The target is LSm6, a eukaryotic Sm-like protein associated with U6 snRNA. Its site consists mostly of β-strands and the short loops between them, where hydrophobic and charged side chains lie close together.

Target sequence: MSKRTNPTDFLKNIIGKPVLVKLNTGTDFRGILTMLDGFMNIALEHSEEYEGGVLKRKYGDAFIRGNNVLYLSAQKKV

The binder is an antibody Fv, numbered sequentially along each chain, and it starts as: VH: QVQLVQSGAEVKKPGASVKVSCKAFGYIFTRYYIHWVRQAPGQGLEWVGWINANTGKTNYAQKFQGRVTMTRDTSISTAYMELSRLRSDDTAVYYCARFRTPFERRSIWGQGTMVTVSS VL: DIQMTQSPSSVSASVGDRVTIACRASESITDLLNWYQQRPGKAPQLLIYAADDLASGVPSRFSGSGSGTDFTLTINSLQPEDFATYYCQQSYSTPLTFGGGTKLEIK

Residues marked VH or VL belong to the binder, and all others to the target. Every structure and binding effect described here is computed, and none has been checked by experiment.

Substituting A to S at VL position 50 makes no appreciable difference to predicted complex formation. Neither side chain keeps a steady contact with the target from this spot in CDR-L2, so the hydroxyl apparently has little to add. The parent sequence is retained.

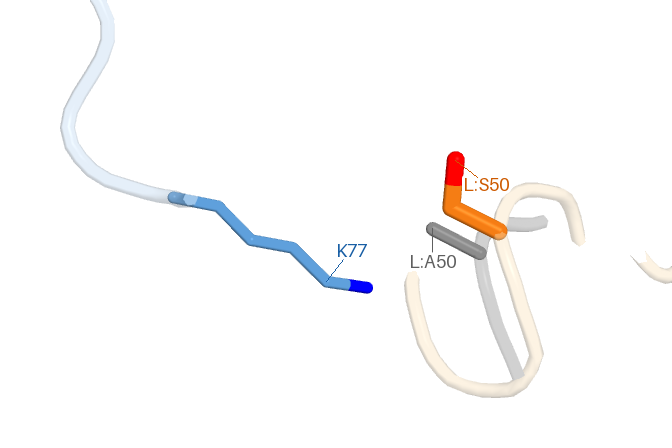
A to S at VL position 50, with the old side chain in gray, the new one in orange and target K77 in blue. These views use one predicted model apiece and draw its polar contacts as dashes; only those that persist from model to model count as bonds in the text.

The H to Q change at VH position 35 hurts predicted binding and is set aside. The CDR-H1 histidine hydrogen-bonds to the backbone of G52. Glutamine may not reproduce that geometry, although the mutant cannot be placed reliably enough to tell.

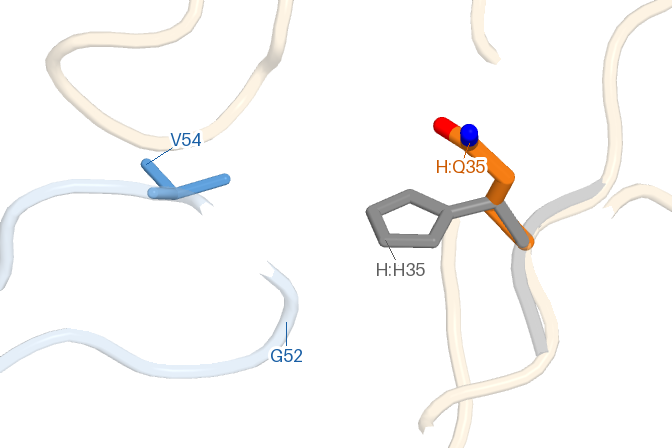
H to Q at VH position 35, overlaid on the parent pose beside target G52 and V54.

With T to R at VH position 101, the binder is expected to bind worse. The CDR-H3 threonine only grazes D28, and the mutant's pose is uncertain. A long cationic side chain may be unwelcome near K22. Threonine stays.

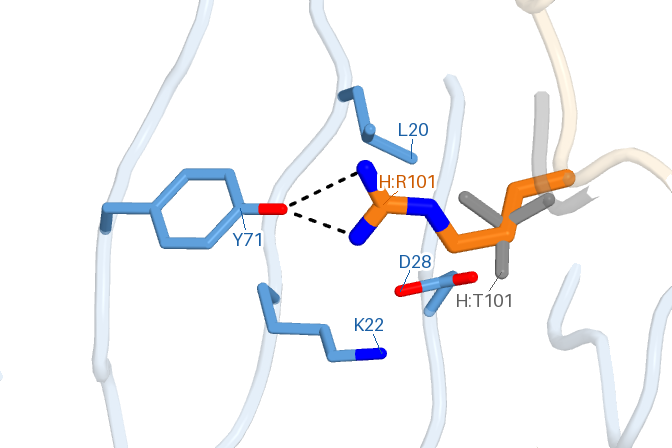
T to R at VH position 101, with target L20, K22, D28 and Y71.

For Y to L at VH position 33 with W to L at VH position 50, the prediction is much poorer binding. Both parent rings rest against E51, and the tyrosine also covers G52. Leucines probably cannot replace these broad surfaces, but the mutant has no dependable model and the two effects cannot be separated. Neither is kept.

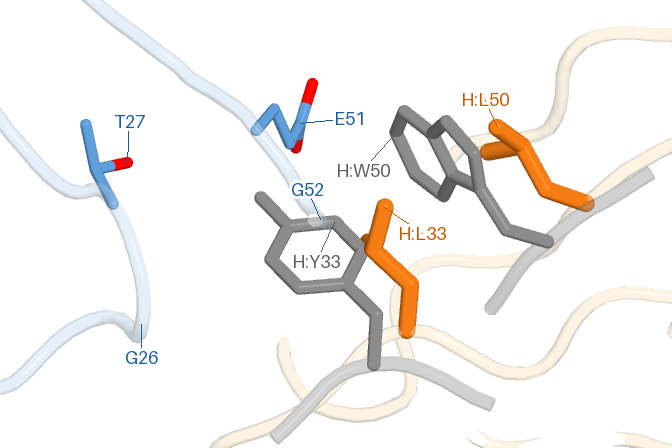
Y to L at VH position 33 and W to L at VH position 50, with target E51 and G52.

Combining P to L at VH position 102 with T to E at VL position 30 brings a large predicted gain in complex formation. Leucine keeps proline's packing on L20 and Y50 and extends it to D28 and R30. In CDR-L1, glutamate turns a marginal contact with K58 into a salt bridge, though it lies near the like-charged E48. The backbone hydrogen bond from VH R31 to K22 is lost. Either substitution could account for the gain, and both enter the parent sequence.

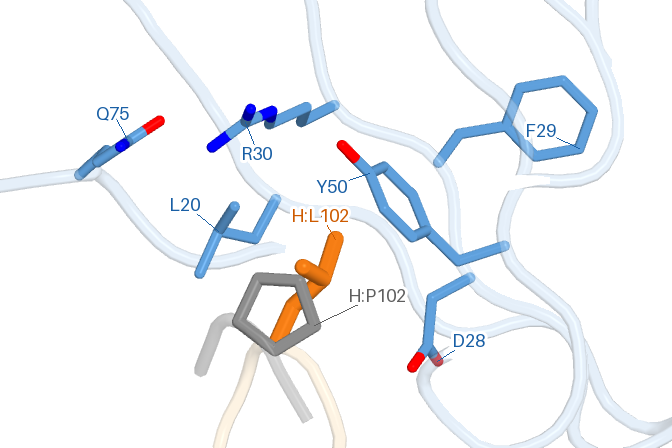
P to L at VH position 102, with target L20, D28, R30 and Y50.

The S to M change at VL position 91 is about neutral for predicted binding. This CDR-L3 residue pairs with L55 backbone to backbone, a bond that methionine preserves. New packing on G53 is perhaps offset by loss of the salt bridge between VL D53 and K77. Serine is retained.

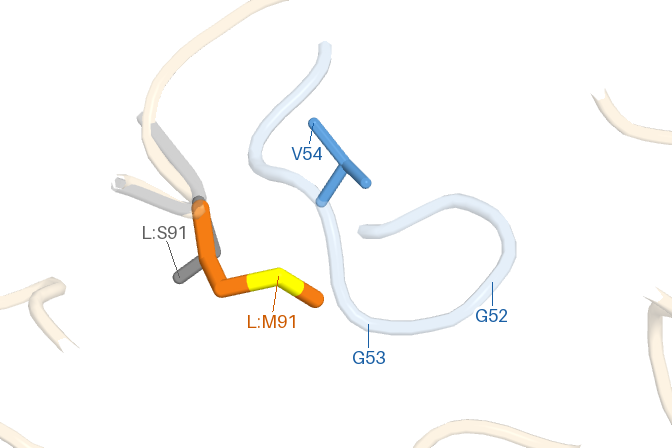
S to M at VL position 91, with target G52, G53 and V54.

With L to F at VL position 96, the binder is expected to bind far worse, so leucine stays. It sits against V54, where a larger, rigid ring may not fit. The mutant yields no trustworthy pose to confirm this.

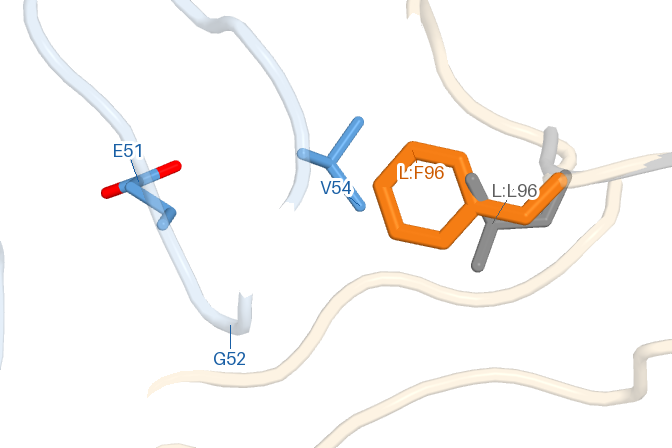
L to F at VL position 96, overlaid on the parent pose beside target E51, G52 and V54.

The computed verdict on Y to W at VH position 33 with S to G at VL position 91 is much poorer binding. In the parent sequence, which stands, the tyrosine lies against T27, E51 and G52, and the serine backbone bonds to L55. Tryptophan might crowd its neighbors and glycine might loosen CDR-L3, but the mutant's placement is unresolved.

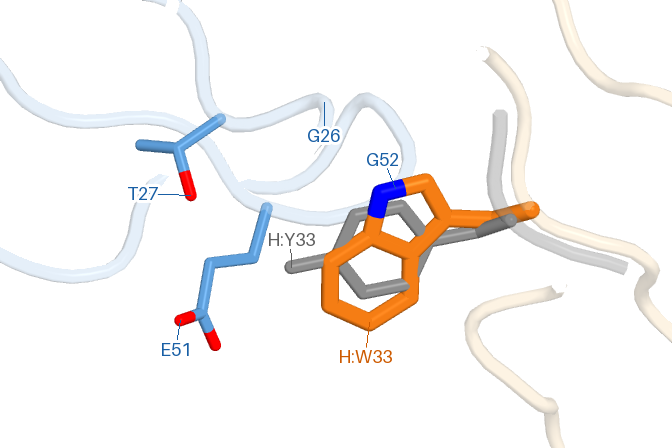
Y to W at VH position 33, with target T27, E51 and G52.

Pairing F to N at VH position 103 with S to W at VL position 91 causes a large predicted loss in complex formation. Phenylalanine spans L20, V21, K22, D28 and Y71, whereas asparagine only touches L20 and hydrogen-bonds to Y71. Tryptophan keeps the L55 backbone bond and meets Y50, which VL L32 no longer reaches. VL T94 gains packing on V54, while CDR-H2 loses its packing on T25. Reduced hydrophobic coverage is one plausible cause, and the pair is dropped.

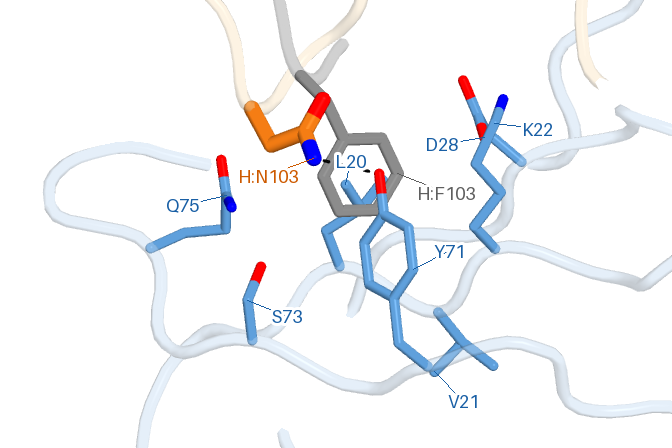
F to N at VH position 103, with target L20, V21, K22, D28 and Y71.

Changing L to P at VH position 102 and T to A at VL position 94 is roughly neutral for predicted binding. Proline gives up D28 and R30, but VH R31 regains its bond to K22. Either residue at VL position 94 merely brushes V54. This suggests, without isolating it, that VL E30 supplies much of the earlier gain. The parent sequence is unchanged.

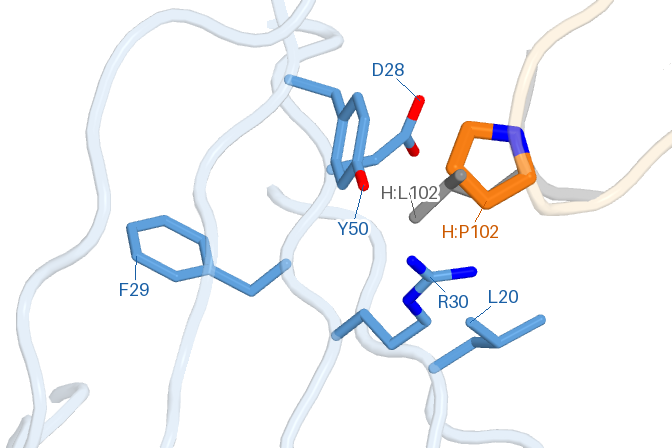
L to P at VH position 102, with target L20, D28, R30 and Y50.

With R to Y at VH position 31 and F to M at VH position 103, the binder is expected to bind worse. Tyrosine keeps the L70 contact and adds N24 and a backbone bond to K22, against which VH Y32 now also rests. Methionine trades D28 for S73, and VH T55 leaves T25. These contacts do not clearly explain the decline, and neither substitution is kept.

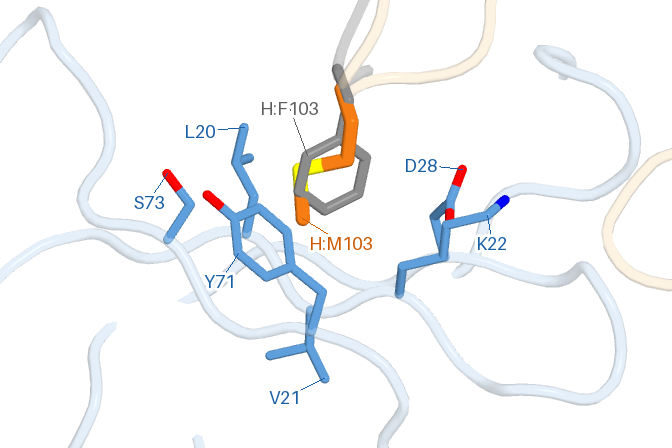
F to M at VH position 103, with target L20, K22, D28, Y71 and S73.

For T to E at VH position 101, the prediction is greatly improved binding. Threonine hydrogen-bonds to D28 in the current parent, whereas glutamate forms a salt bridge with K22 and lies against G52. Backbone hydrogen bonds also appear from VH R31 to K22 and from VH L102 to D28. Together these seem to outweigh the repulsion between glutamate and D28. The mutant becomes the parent sequence.

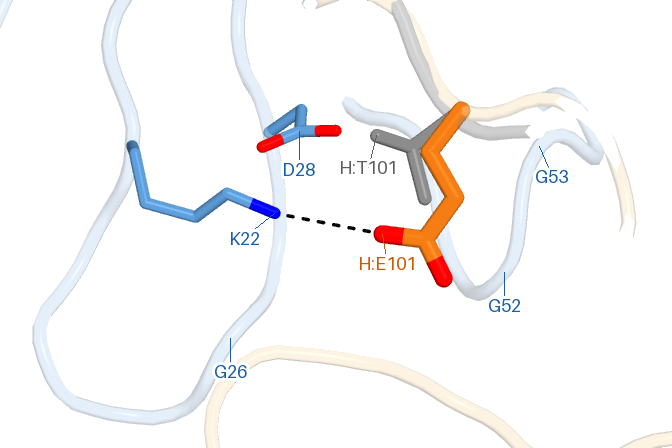
T to E at VH position 101, with target K22, D28 and G52.

Joining N to K at VH position 54 with L to V at VL position 96 gives a predicted gain in complex formation, and both are carried forward. The CDR-H2 lysine stays against T25 but lacks asparagine's hydrogen bond to the N24 backbone, while the shorter valine largely withdraws from V54. The contacts leave this gain unexplained.

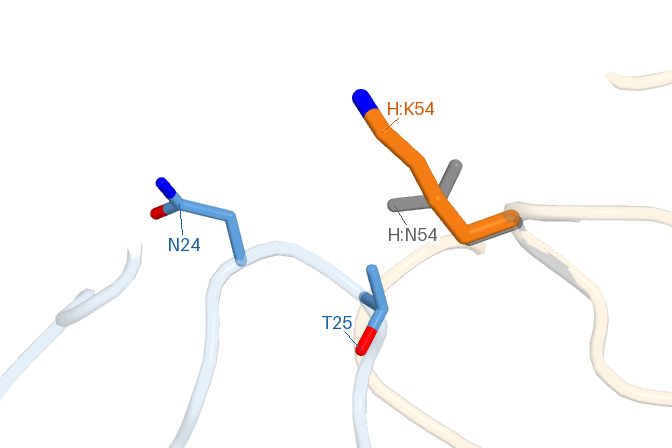
N to K at VH position 54, with target N24 and T25.

Changing L to P at VH position 102 and F to W at VH position 103 hurts predicted binding. Proline still touches D28 and Y50 but loses L20, R30 and the backbone bond to D28. Tryptophan keeps L20 and otherwise shifts to P18, V19, S73, A74 and Q75, perhaps because it is too large for phenylalanine's place. The parent sequence stands.

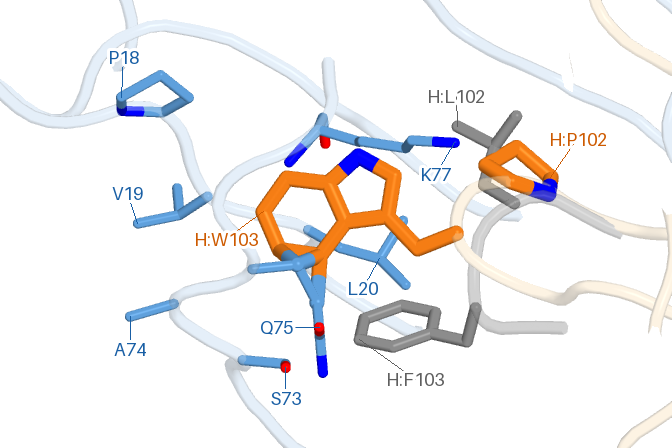
L to P at VH position 102 and F to W at VH position 103, with the parent overlaid on the mutant pose near target P18, L20 and S73.

With E to Q at VH position 101 and L to K at VL position 32, the binder is expected to bind worse. Glutamine reduces the K22 salt bridge to a hydrogen bond and leaves G52. Lysine preserves leucine's packing on Y50 and L55 and adds a salt bridge to E48. That new ion pair may not repay the lost one, or lysine may carry its own desolvation cost. Both are set aside.

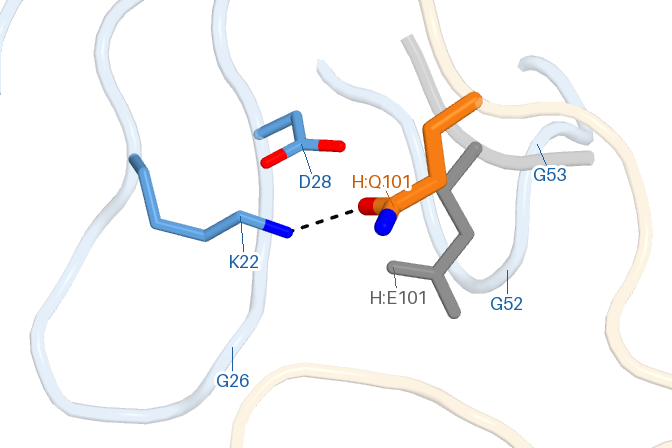
E to Q at VH position 101, with target K22, D28 and G52.

The computed verdict on Y to Q at VH position 33 with F to I at VH position 103 is much poorer binding. Glutamine gains a hydrogen bond to the G52 backbone but loses E51, and isoleucine retains only L20 and Y71. The backbone bonds to K22 and D28 disappear, as does the contact of VH K54 with T25. Removing both rings appears to loosen the wider interface, and the mutant is dropped.

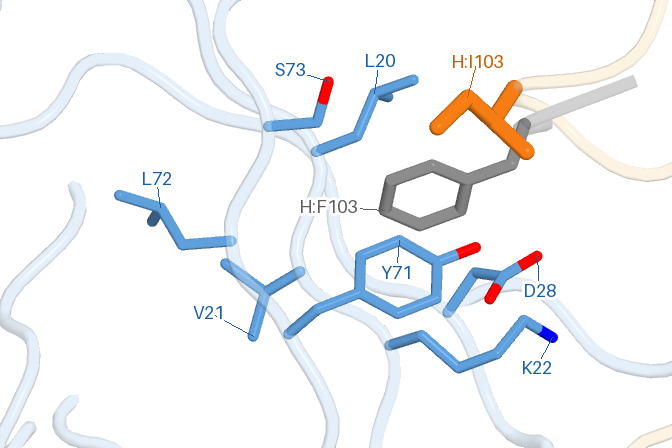
F to I at VH position 103, with target L20, V21, K22, D28 and Y71.

Substituting E to Y at VH position 101 and E to Q at VL position 30 produces a large predicted loss in complex formation. Tyrosine rests on D28 and G52 without pairing with K22, glutamine only skims E48 and K58, and VH R31 loses its bond to K22. The removal of both salt bridges is the likely cause, and the glutamates stay.

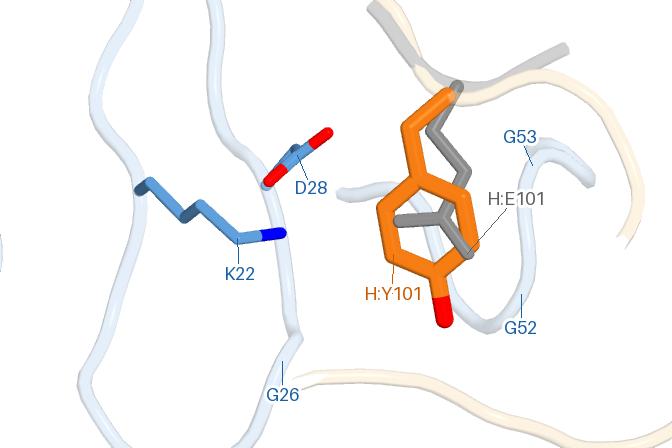
E to Y at VH position 101, with target K22, D28 and G52.

The best design overall differs from the start by VH K54, VH E101, VH L102, VL E30 and VL V96. It has a confidently modeled interface and is predicted to bind far better than the starting Fv.

Final sequence: VH: QVQLVQSGAEVKKPGASVKVSCKAFGYIFTRYYIHWVRQAPGQGLEWVGWINAKTGKTNYAQKFQGRVTMTRDTSISTAYMELSRLRSDDTAVYYCARFRELFERRSIWGQGTMVTVSS VL: DIQMTQSPSSVSASVGDRVTIACRASESIEDLLNWYQQRPGKAPQLLIYAADDLASGVPSRFSGSGSGTDFTLTINSLQPEDFATYYCQQSYSTPVTFGGGTKLEIK

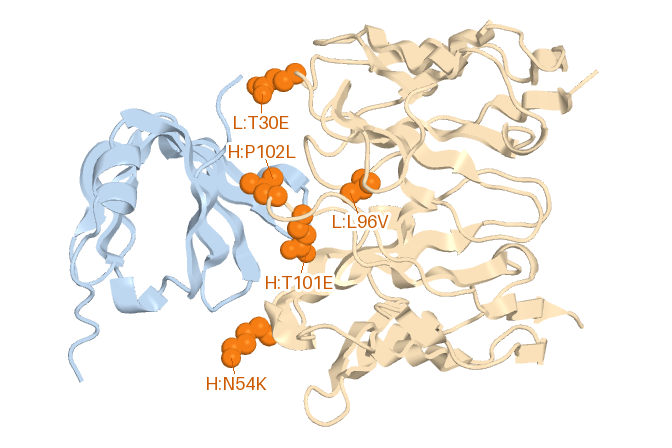
The final complex, with the target in pale blue, the binder in pale orange and the side chains that differ from the start as orange spheres.

Against LSm6, the predictions favor acidic side chains facing the target's lysines, even with other acids nearby. The clearest case is VH E101 opposite K22, while support for VL E30 opposite K58 comes from paired substitutions. They also favor phenylalanine at VH position 103 over L20 and Y71, and VH Y33, VH H35 and VH W50 around E51 and G52, although only the histidine is varied alone. Leucine suits VH position 102, with no proven advantage over proline. VL L32 and VL Y92 supply hydrophobic cover for L55, whose backbone pairs with either serine or methionine at VL position 91.

The predictions disfavor arginine at VH position 101, glutamine at VH position 35, and mutants that replace the interface's aromatic rings or remove its glutamates. At VL position 96, they favor a modest aliphatic side chain over a bulky ring.